# Side-chain changes in a minibinder against a DUF2911 family protein

The target is a DUF2911 family protein from Chitinophagaceae.

Target sequence: MKKIAAFCTMLLASGMMLQAQETKKEAPKSPAASAKNAIAEVNYSQPSKRGREIFGKLVPYGEVWRTGANMSTDLTVKTDVMFGGQELKAGTYAVFTIPGEQEWTVILNSQPKQKGASEYEENKDKNVLEVKAPVEHTKTVQEKFTISFVKDNMVFSWDNVRVPVQLKKK

Starting binder sequence: MLRDLSDEELVEAVREAGFEAFQAALRKHPGIPRGATSPEEVDALLAEGMLTKDDVAFALEAMGVEPPQ

Modelled complex:
């Protein structure tokens, strides 16, 4: 009884501290994420849906999007590849997109590690490739923005949207 | 520089400059995510990195806002 009572008291105090931290108003940070296959690696930050409507609201159609959170989404291709039907030299690129209802534009820029709008504006003459990719709709919601490599595709997934873009050895 | 301000100071700058004008400035500059419907949502977007301090500062500068110092 003595040790159990002291333990319960410590747990209550810890619970009050945790509860106070949980009532802070802040949205959760978007954690770093990555994916890779034999020829490519992508590094990005992974925002969560958190009950919001994503495409058409949080992320407007027809406007450029950082395609993630925090620093730019950066794609490294280790060899020359075909990307969305176009040739892309080996290198590291910032990835931007223009979401559409039926089609996305995917933009590769030769300046990786961009912090935001000022660097985007300074570097937009370094867009090296723009390709179109079809939108697929899924019945299951993808809670976290996710980039993956599936067969010969790089795939963007969030909410009920999936956008495959060809990425394969030249 | 505006991008050196805290998140709270940036949100206050957005509020003082006018939220609708800020949204319009954001829309003019590609690479900036949108979706905030109030200044309070800008704070949340900054915390999660859907907006960065660079994005907010850039939009405010485009509106002619100067640092409070």

All structures and binding effects here are computed predictions, not experimental measurements.

## Round 1: Ala44Phe and Asp54His

In terms of binding the target, Ala44Phe with Asp54His presumably makes the binder far inferior to the starting design, our initial reference. In binder helix 3, Phe44 reaches the target's Arg50, Arg52 and Leu58. In helix 4, however, His54 gives up the aspartate's hydrogen bonds to target Ala117 and Ser118. That loss is a plausible cause, though the changes are not tested separately.

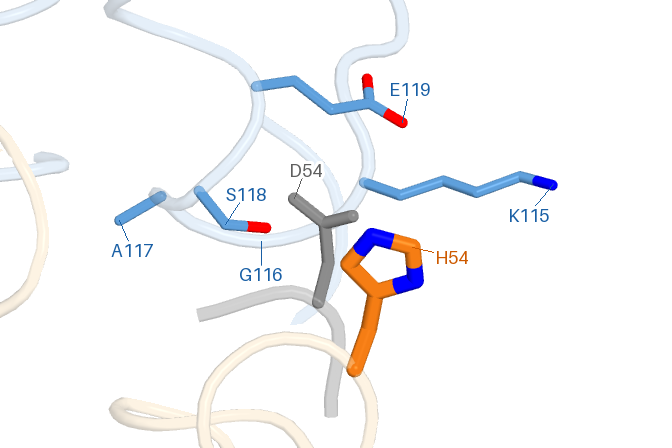
Asp54His near target Lys115 to Glu119, with the old side chain gray, the new one orange and target residues blue. The close-ups each come from a single predicted structure, whose polar contacts are dashed; the discussion ignores those that don't recur across predictions.

## Round 2: Asp55Trp

Relative to the reference, Asp55Trp is predicted to make a much poorer binder. Asp55, in helix 4, forms a salt bridge with target Arg66 and a hydrogen bond to the Ala117 backbone. Tryptophan merely rests against Ala117, and binder Thr52 loses its contacts too. Bulk seems a poor substitute for charge here.

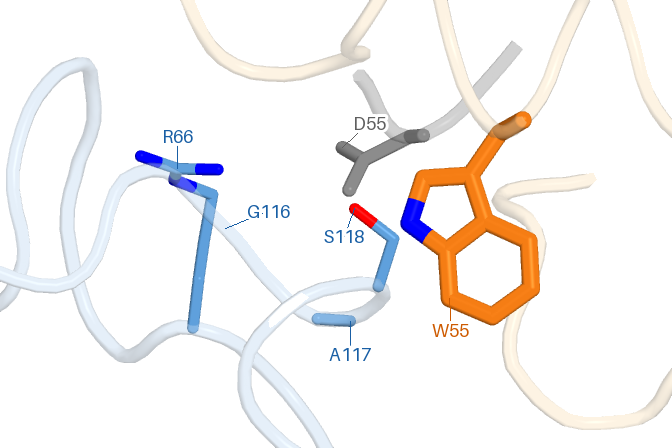
Asp55Trp with target Arg66 and Gly116 to Ser118.

## Round 3: Thr52Ala

With Thr52Ala, the modelled binder may well bind less avidly. The loop threonine lies against target Asn70 and hydrogen-bonds to the Lys115 backbone. Alanine does neither, and binder Asp54 loses backbone hydrogen bonds, so the threonine probably also positions the adjoining helix.

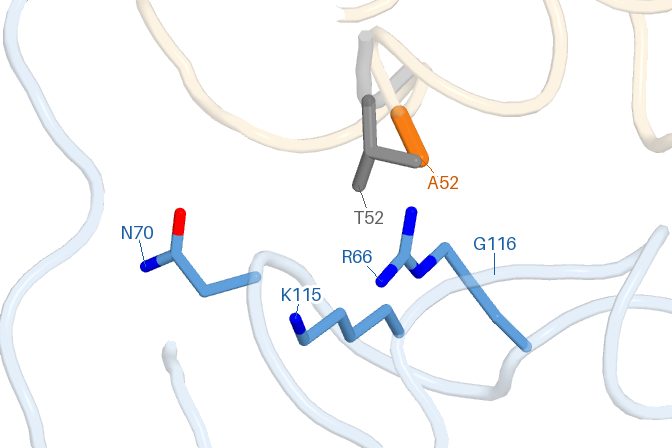
Thr52Ala with target Arg66, Asn70, Lys115 and Gly116.

## Round 4: Gly31Gln and Gly35Gln

Taken together, Gly31Gln and Gly35Gln appear roughly binding-neutral in the prediction. Both loop glycines only graze the target. Gln31 adds a backbone hydrogen bond with target Val64 and meets Phe96 and Tyr120, while Gln35 engages Lys57 and Leu58. The contacts do not explain the lack of benefit, and the reference stands.

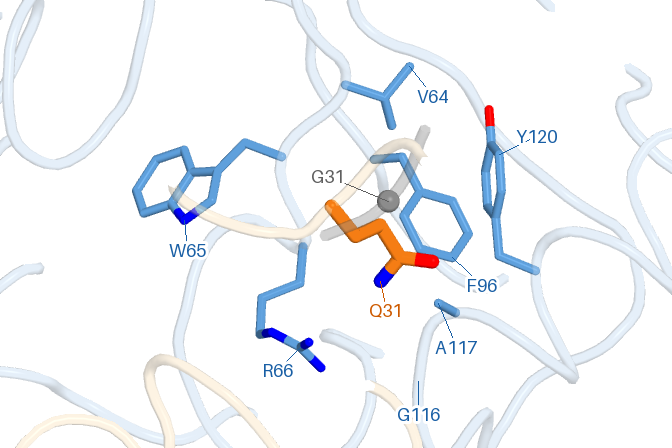
Gly31Gln with target Val64 to Arg66, Phe96 and Tyr120.

## Round 5: Pro33Ala

Were the binder to take on Pro33Ala, the expected result would be improved binding. The loop proline hardly reaches target Trp65, whereas alanine contacts Pro60 and Glu63 and forms a backbone hydrogen bond with Val64. Removing the ring frees an amide NH, which may explain a gain that comes despite binder Arg34 losing its salt bridge to target Glu63. This design becomes the reference.

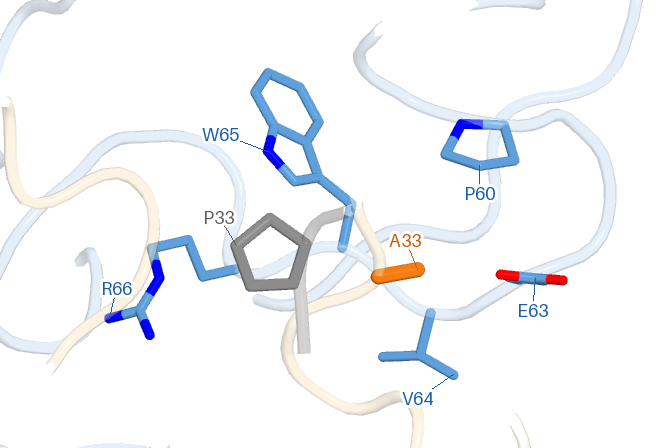
Pro33Ala with target Pro60 and Glu63 to Arg66.

## Round 6: Ile32Thr and Thr52Glu

The bottom line on Ile32Thr with Thr52Glu is much poorer predicted binding. Shrinking the loop isoleucine removes its packing against target Arg66, Gly116 and Ala117. Glu52 gains a salt bridge with Arg66 but forfeits the threonine's hydrogen bond to the Lys115 backbone. Either change could be responsible.

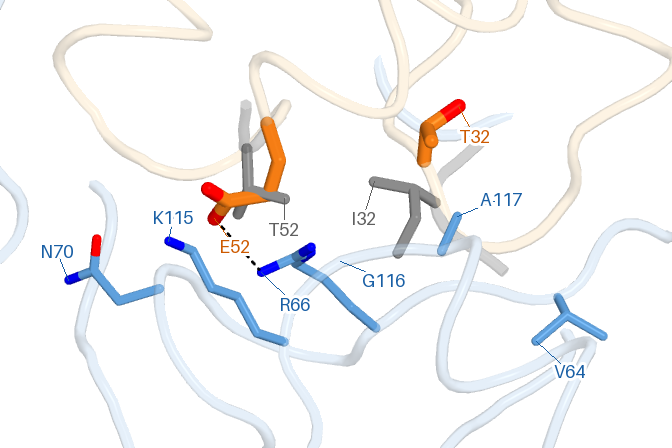
Ile32Thr and Thr52Glu with target Val64, Arg66, Asn70 and Lys115 to Ala117.

## Round 7: Glu48Gln

For target binding, Glu48Gln presumably leaves the binder inferior to the reference. This helix 3 position keeps its backbone hydrogen bonding to target Ser30, but its salt bridge with Arg52 becomes an ordinary hydrogen bond. Because the side chains are nearly identical in shape, the missing charge is the likely cause.

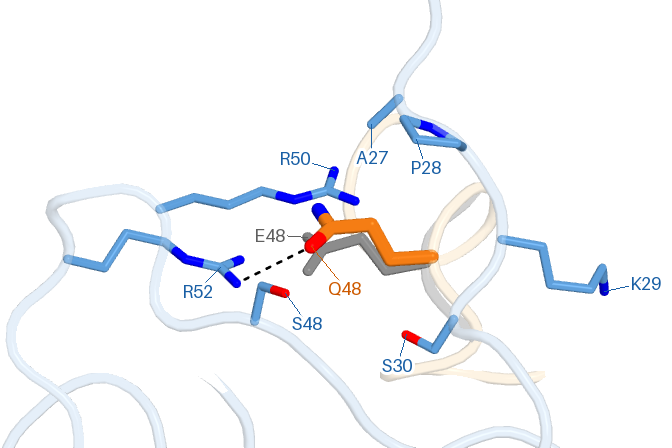
Glu48Gln with target Ala27 to Ser30, Ser48, Arg50 and Arg52.

## Round 8: Arg34Ile and Gly35Arg

Compared with the reference, Arg34Ile with Gly35Arg yields a better predicted binder. Arg34 makes little contact by now, while isoleucine settles against target Leu58. Arg35 retains the glycine's backbone hydrogen bond with Leu58, lies against Pro60 and forms a salt bridge with Glu63. The credit cannot be divided, and both loop changes enter the reference.

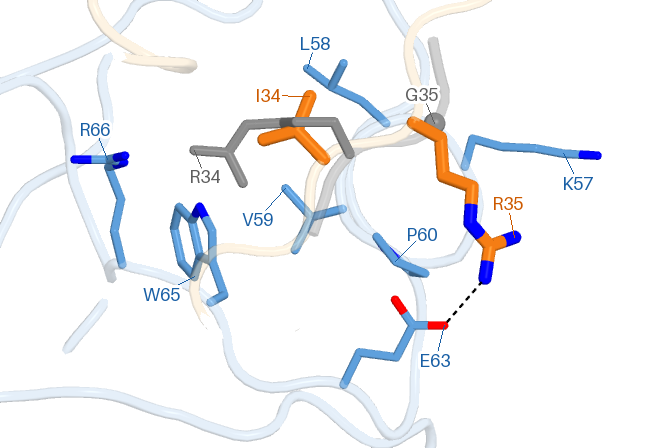
Arg34Ile and Gly35Arg with target Lys57 to Pro60, Glu63, Trp65 and Arg66.

## Round 9: Phe58Arg

With Phe58Arg, the binder is expected to hold the target less tightly. The helix 4 phenylalanine covers Ala117, Ser118 and Glu121 on a target helix. Arginine keeps only Ser118 while forming a salt bridge with Glu122, and binder Thr52 loses its contacts. A flat ring seems to suit this surface better than a flexible, charged chain.

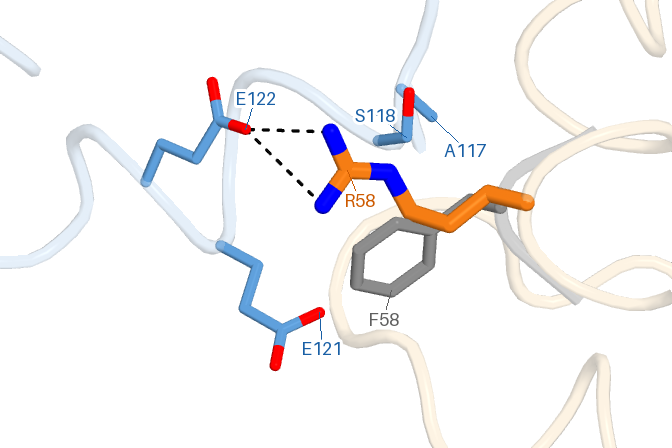
Phe58Arg with target Ala117, Ser118, Glu121 and Glu122.

## Round 10: Arg35Val

On its own, Arg35Val appears about neutral for predicted binding. Valine loses the salt bridge to target Glu63 but keeps the backbone bond with Leu58 and nestles among Lys57, Leu58 and Pro60. Packing can apparently stand in for charge at this loop position. The reference keeps arginine.

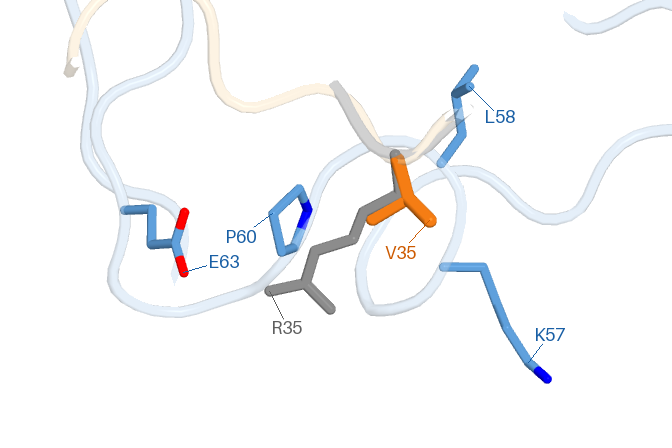
Arg35Val with target Lys57, Leu58, Pro60 and Glu63.

## Round 11: Glu41Arg and Asp54Gly

Were the binder to adopt Glu41Arg and Asp54Gly, a large loss of binding would be expected. Position 41, in helix 3, goes from marginal contact to a salt bridge with target Glu22. Gly54 abandons the hydrogen bonds to target Ala117 and Ser118, and binder Thr52 loses its own to Lys115. As in round 1, the missing aspartate is suspect but not isolated.

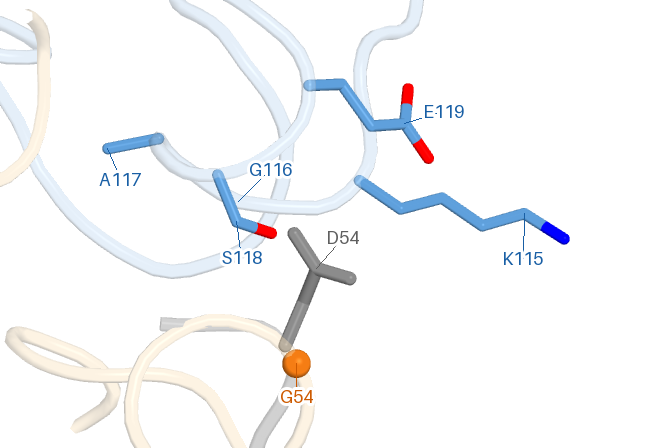
Asp54Gly with target Lys115 to Glu119.

## Round 12: Ile34Trp

The verdict on Ile34Trp is poorer predicted binding. Where the loop isoleucine meets only target Leu58, tryptophan also reaches Val59, Trp65, Arg66 and Trp158. These contacts do not explain the decline, although fitting so large a ring may strain the loop.

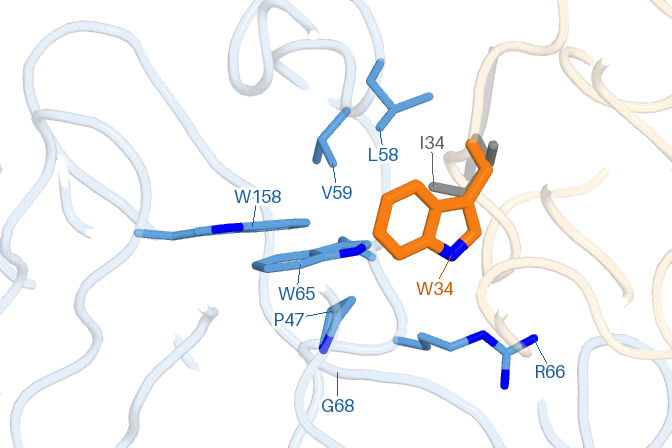
Ile34Trp with target Pro47, Leu58, Val59, Trp65, Arg66 and Trp158.

## Round 13: Ala47Ser

In binding terms, Ala47Ser presumably leaves the binder on par with the reference. The helix 3 alanine only brushes the target, and serine adds a hydrogen bond to the backbone of target Ala27. That bond may simply replace one with water. Alanine stays.

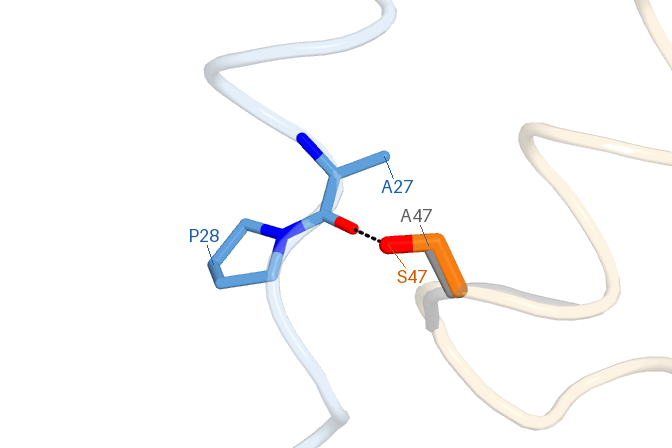
Ala47Ser with target Ala27 and Pro28.

## Round 14: Ala33Gly

Relative to the reference, Ala33Gly is predicted to make a better binder. Glycine gives up contact with target Glu63 but preserves the backbone bond with Val64. Binder Ile32 now also bonds to the Val64 backbone, and binder Arg27 reaches target Pro60 and Glu63. Greater backbone freedom may let the loop fit more closely. The reference adopts Gly33.

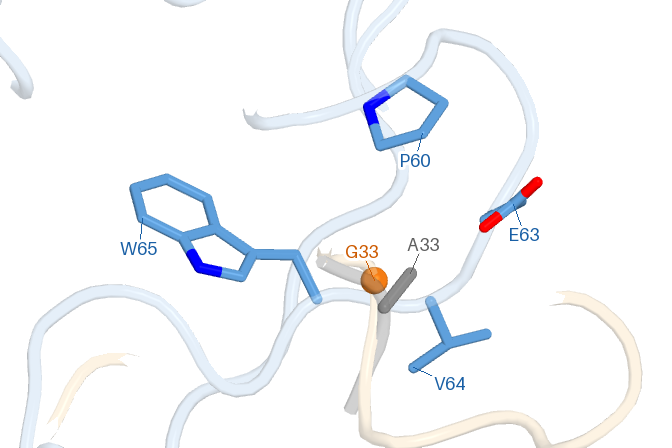
Ala33Gly with target Pro60 and Glu63 to Trp65.

## Round 15: Ile34Leu and Asp54Glu

With Ile34Leu and Asp54Glu, the modelled binder may well bind far less avidly. Position 34 shifts from target Trp65, its partner in the current reference, to Leu58. Glu54 trades the hydrogen bonds with target Ala117 and Ser118 for a salt bridge with Lys115. The acid's length may matter as well as its charge, though Leu34 could share the blame.

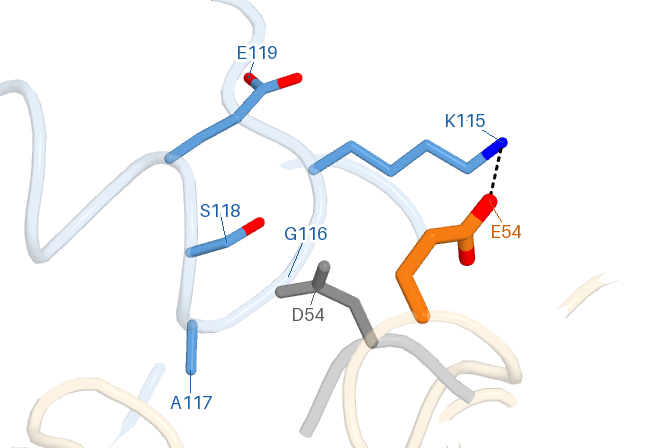
Asp54Glu with target Lys115 to Glu119.

## Round 16: Phe58Tyr

Taken alone, Phe58Tyr appears to leave predicted binding about the same. Tyrosine covers target Ala117, Ser118 and Glu121 just as phenylalanine does, supporting the idea that the ring is what counts. The reference keeps phenylalanine.

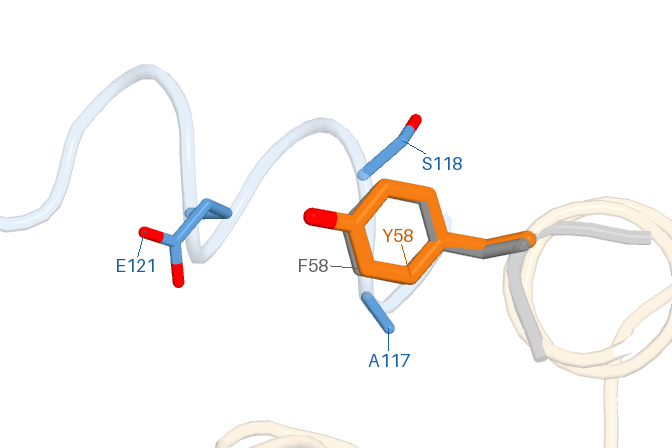
Phe58Tyr with target Ala117, Ser118 and Glu121.

## What the target wants from a binder

The best design is that of round 14. It carries Pro33Gly, Arg34Ile and Gly35Arg, has a confidently modelled interface, and is predicted to bind far better than the start.

Final binder sequence: MLRDLSDEELVEAVREAGFEAFQAALRKHPGIGIRATSPEEVDALLAEGMLTKDDVAFALEAMGVEPPQ

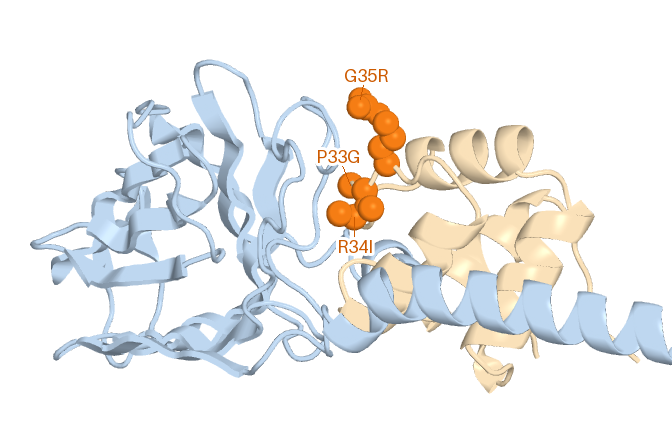
The final complex, with the target pale blue, the binder pale orange and side chains that differ from the start as orange spheres.

The predictions favor a binder loop at positions 31 to 35 that pairs its backbone with target Val64 and Leu58. Position 33 does best with glycine, then alanine, then proline. Isoleucine is preferred to tryptophan at 34, while arginine and valine serve about equally at 35.

They also favor keeping the binder's polar anchors: Glu48 for target Arg52, Asp55 for target Arg66, and Thr52 for the target's Lys115 backbone. Asp54 seems well sized for target Ala117 and Ser118, although its replacements always come with another change. Binder position 58 prefers an aromatic ring, either phenylalanine or tyrosine. Binder Met50, never varied, rests against target Pro47 and Trp158.

The models argue against neutralizing the anchoring acids, trading short hydrogen-bonding side chains for new salt bridges, and adding bulk merely to touch more of the target.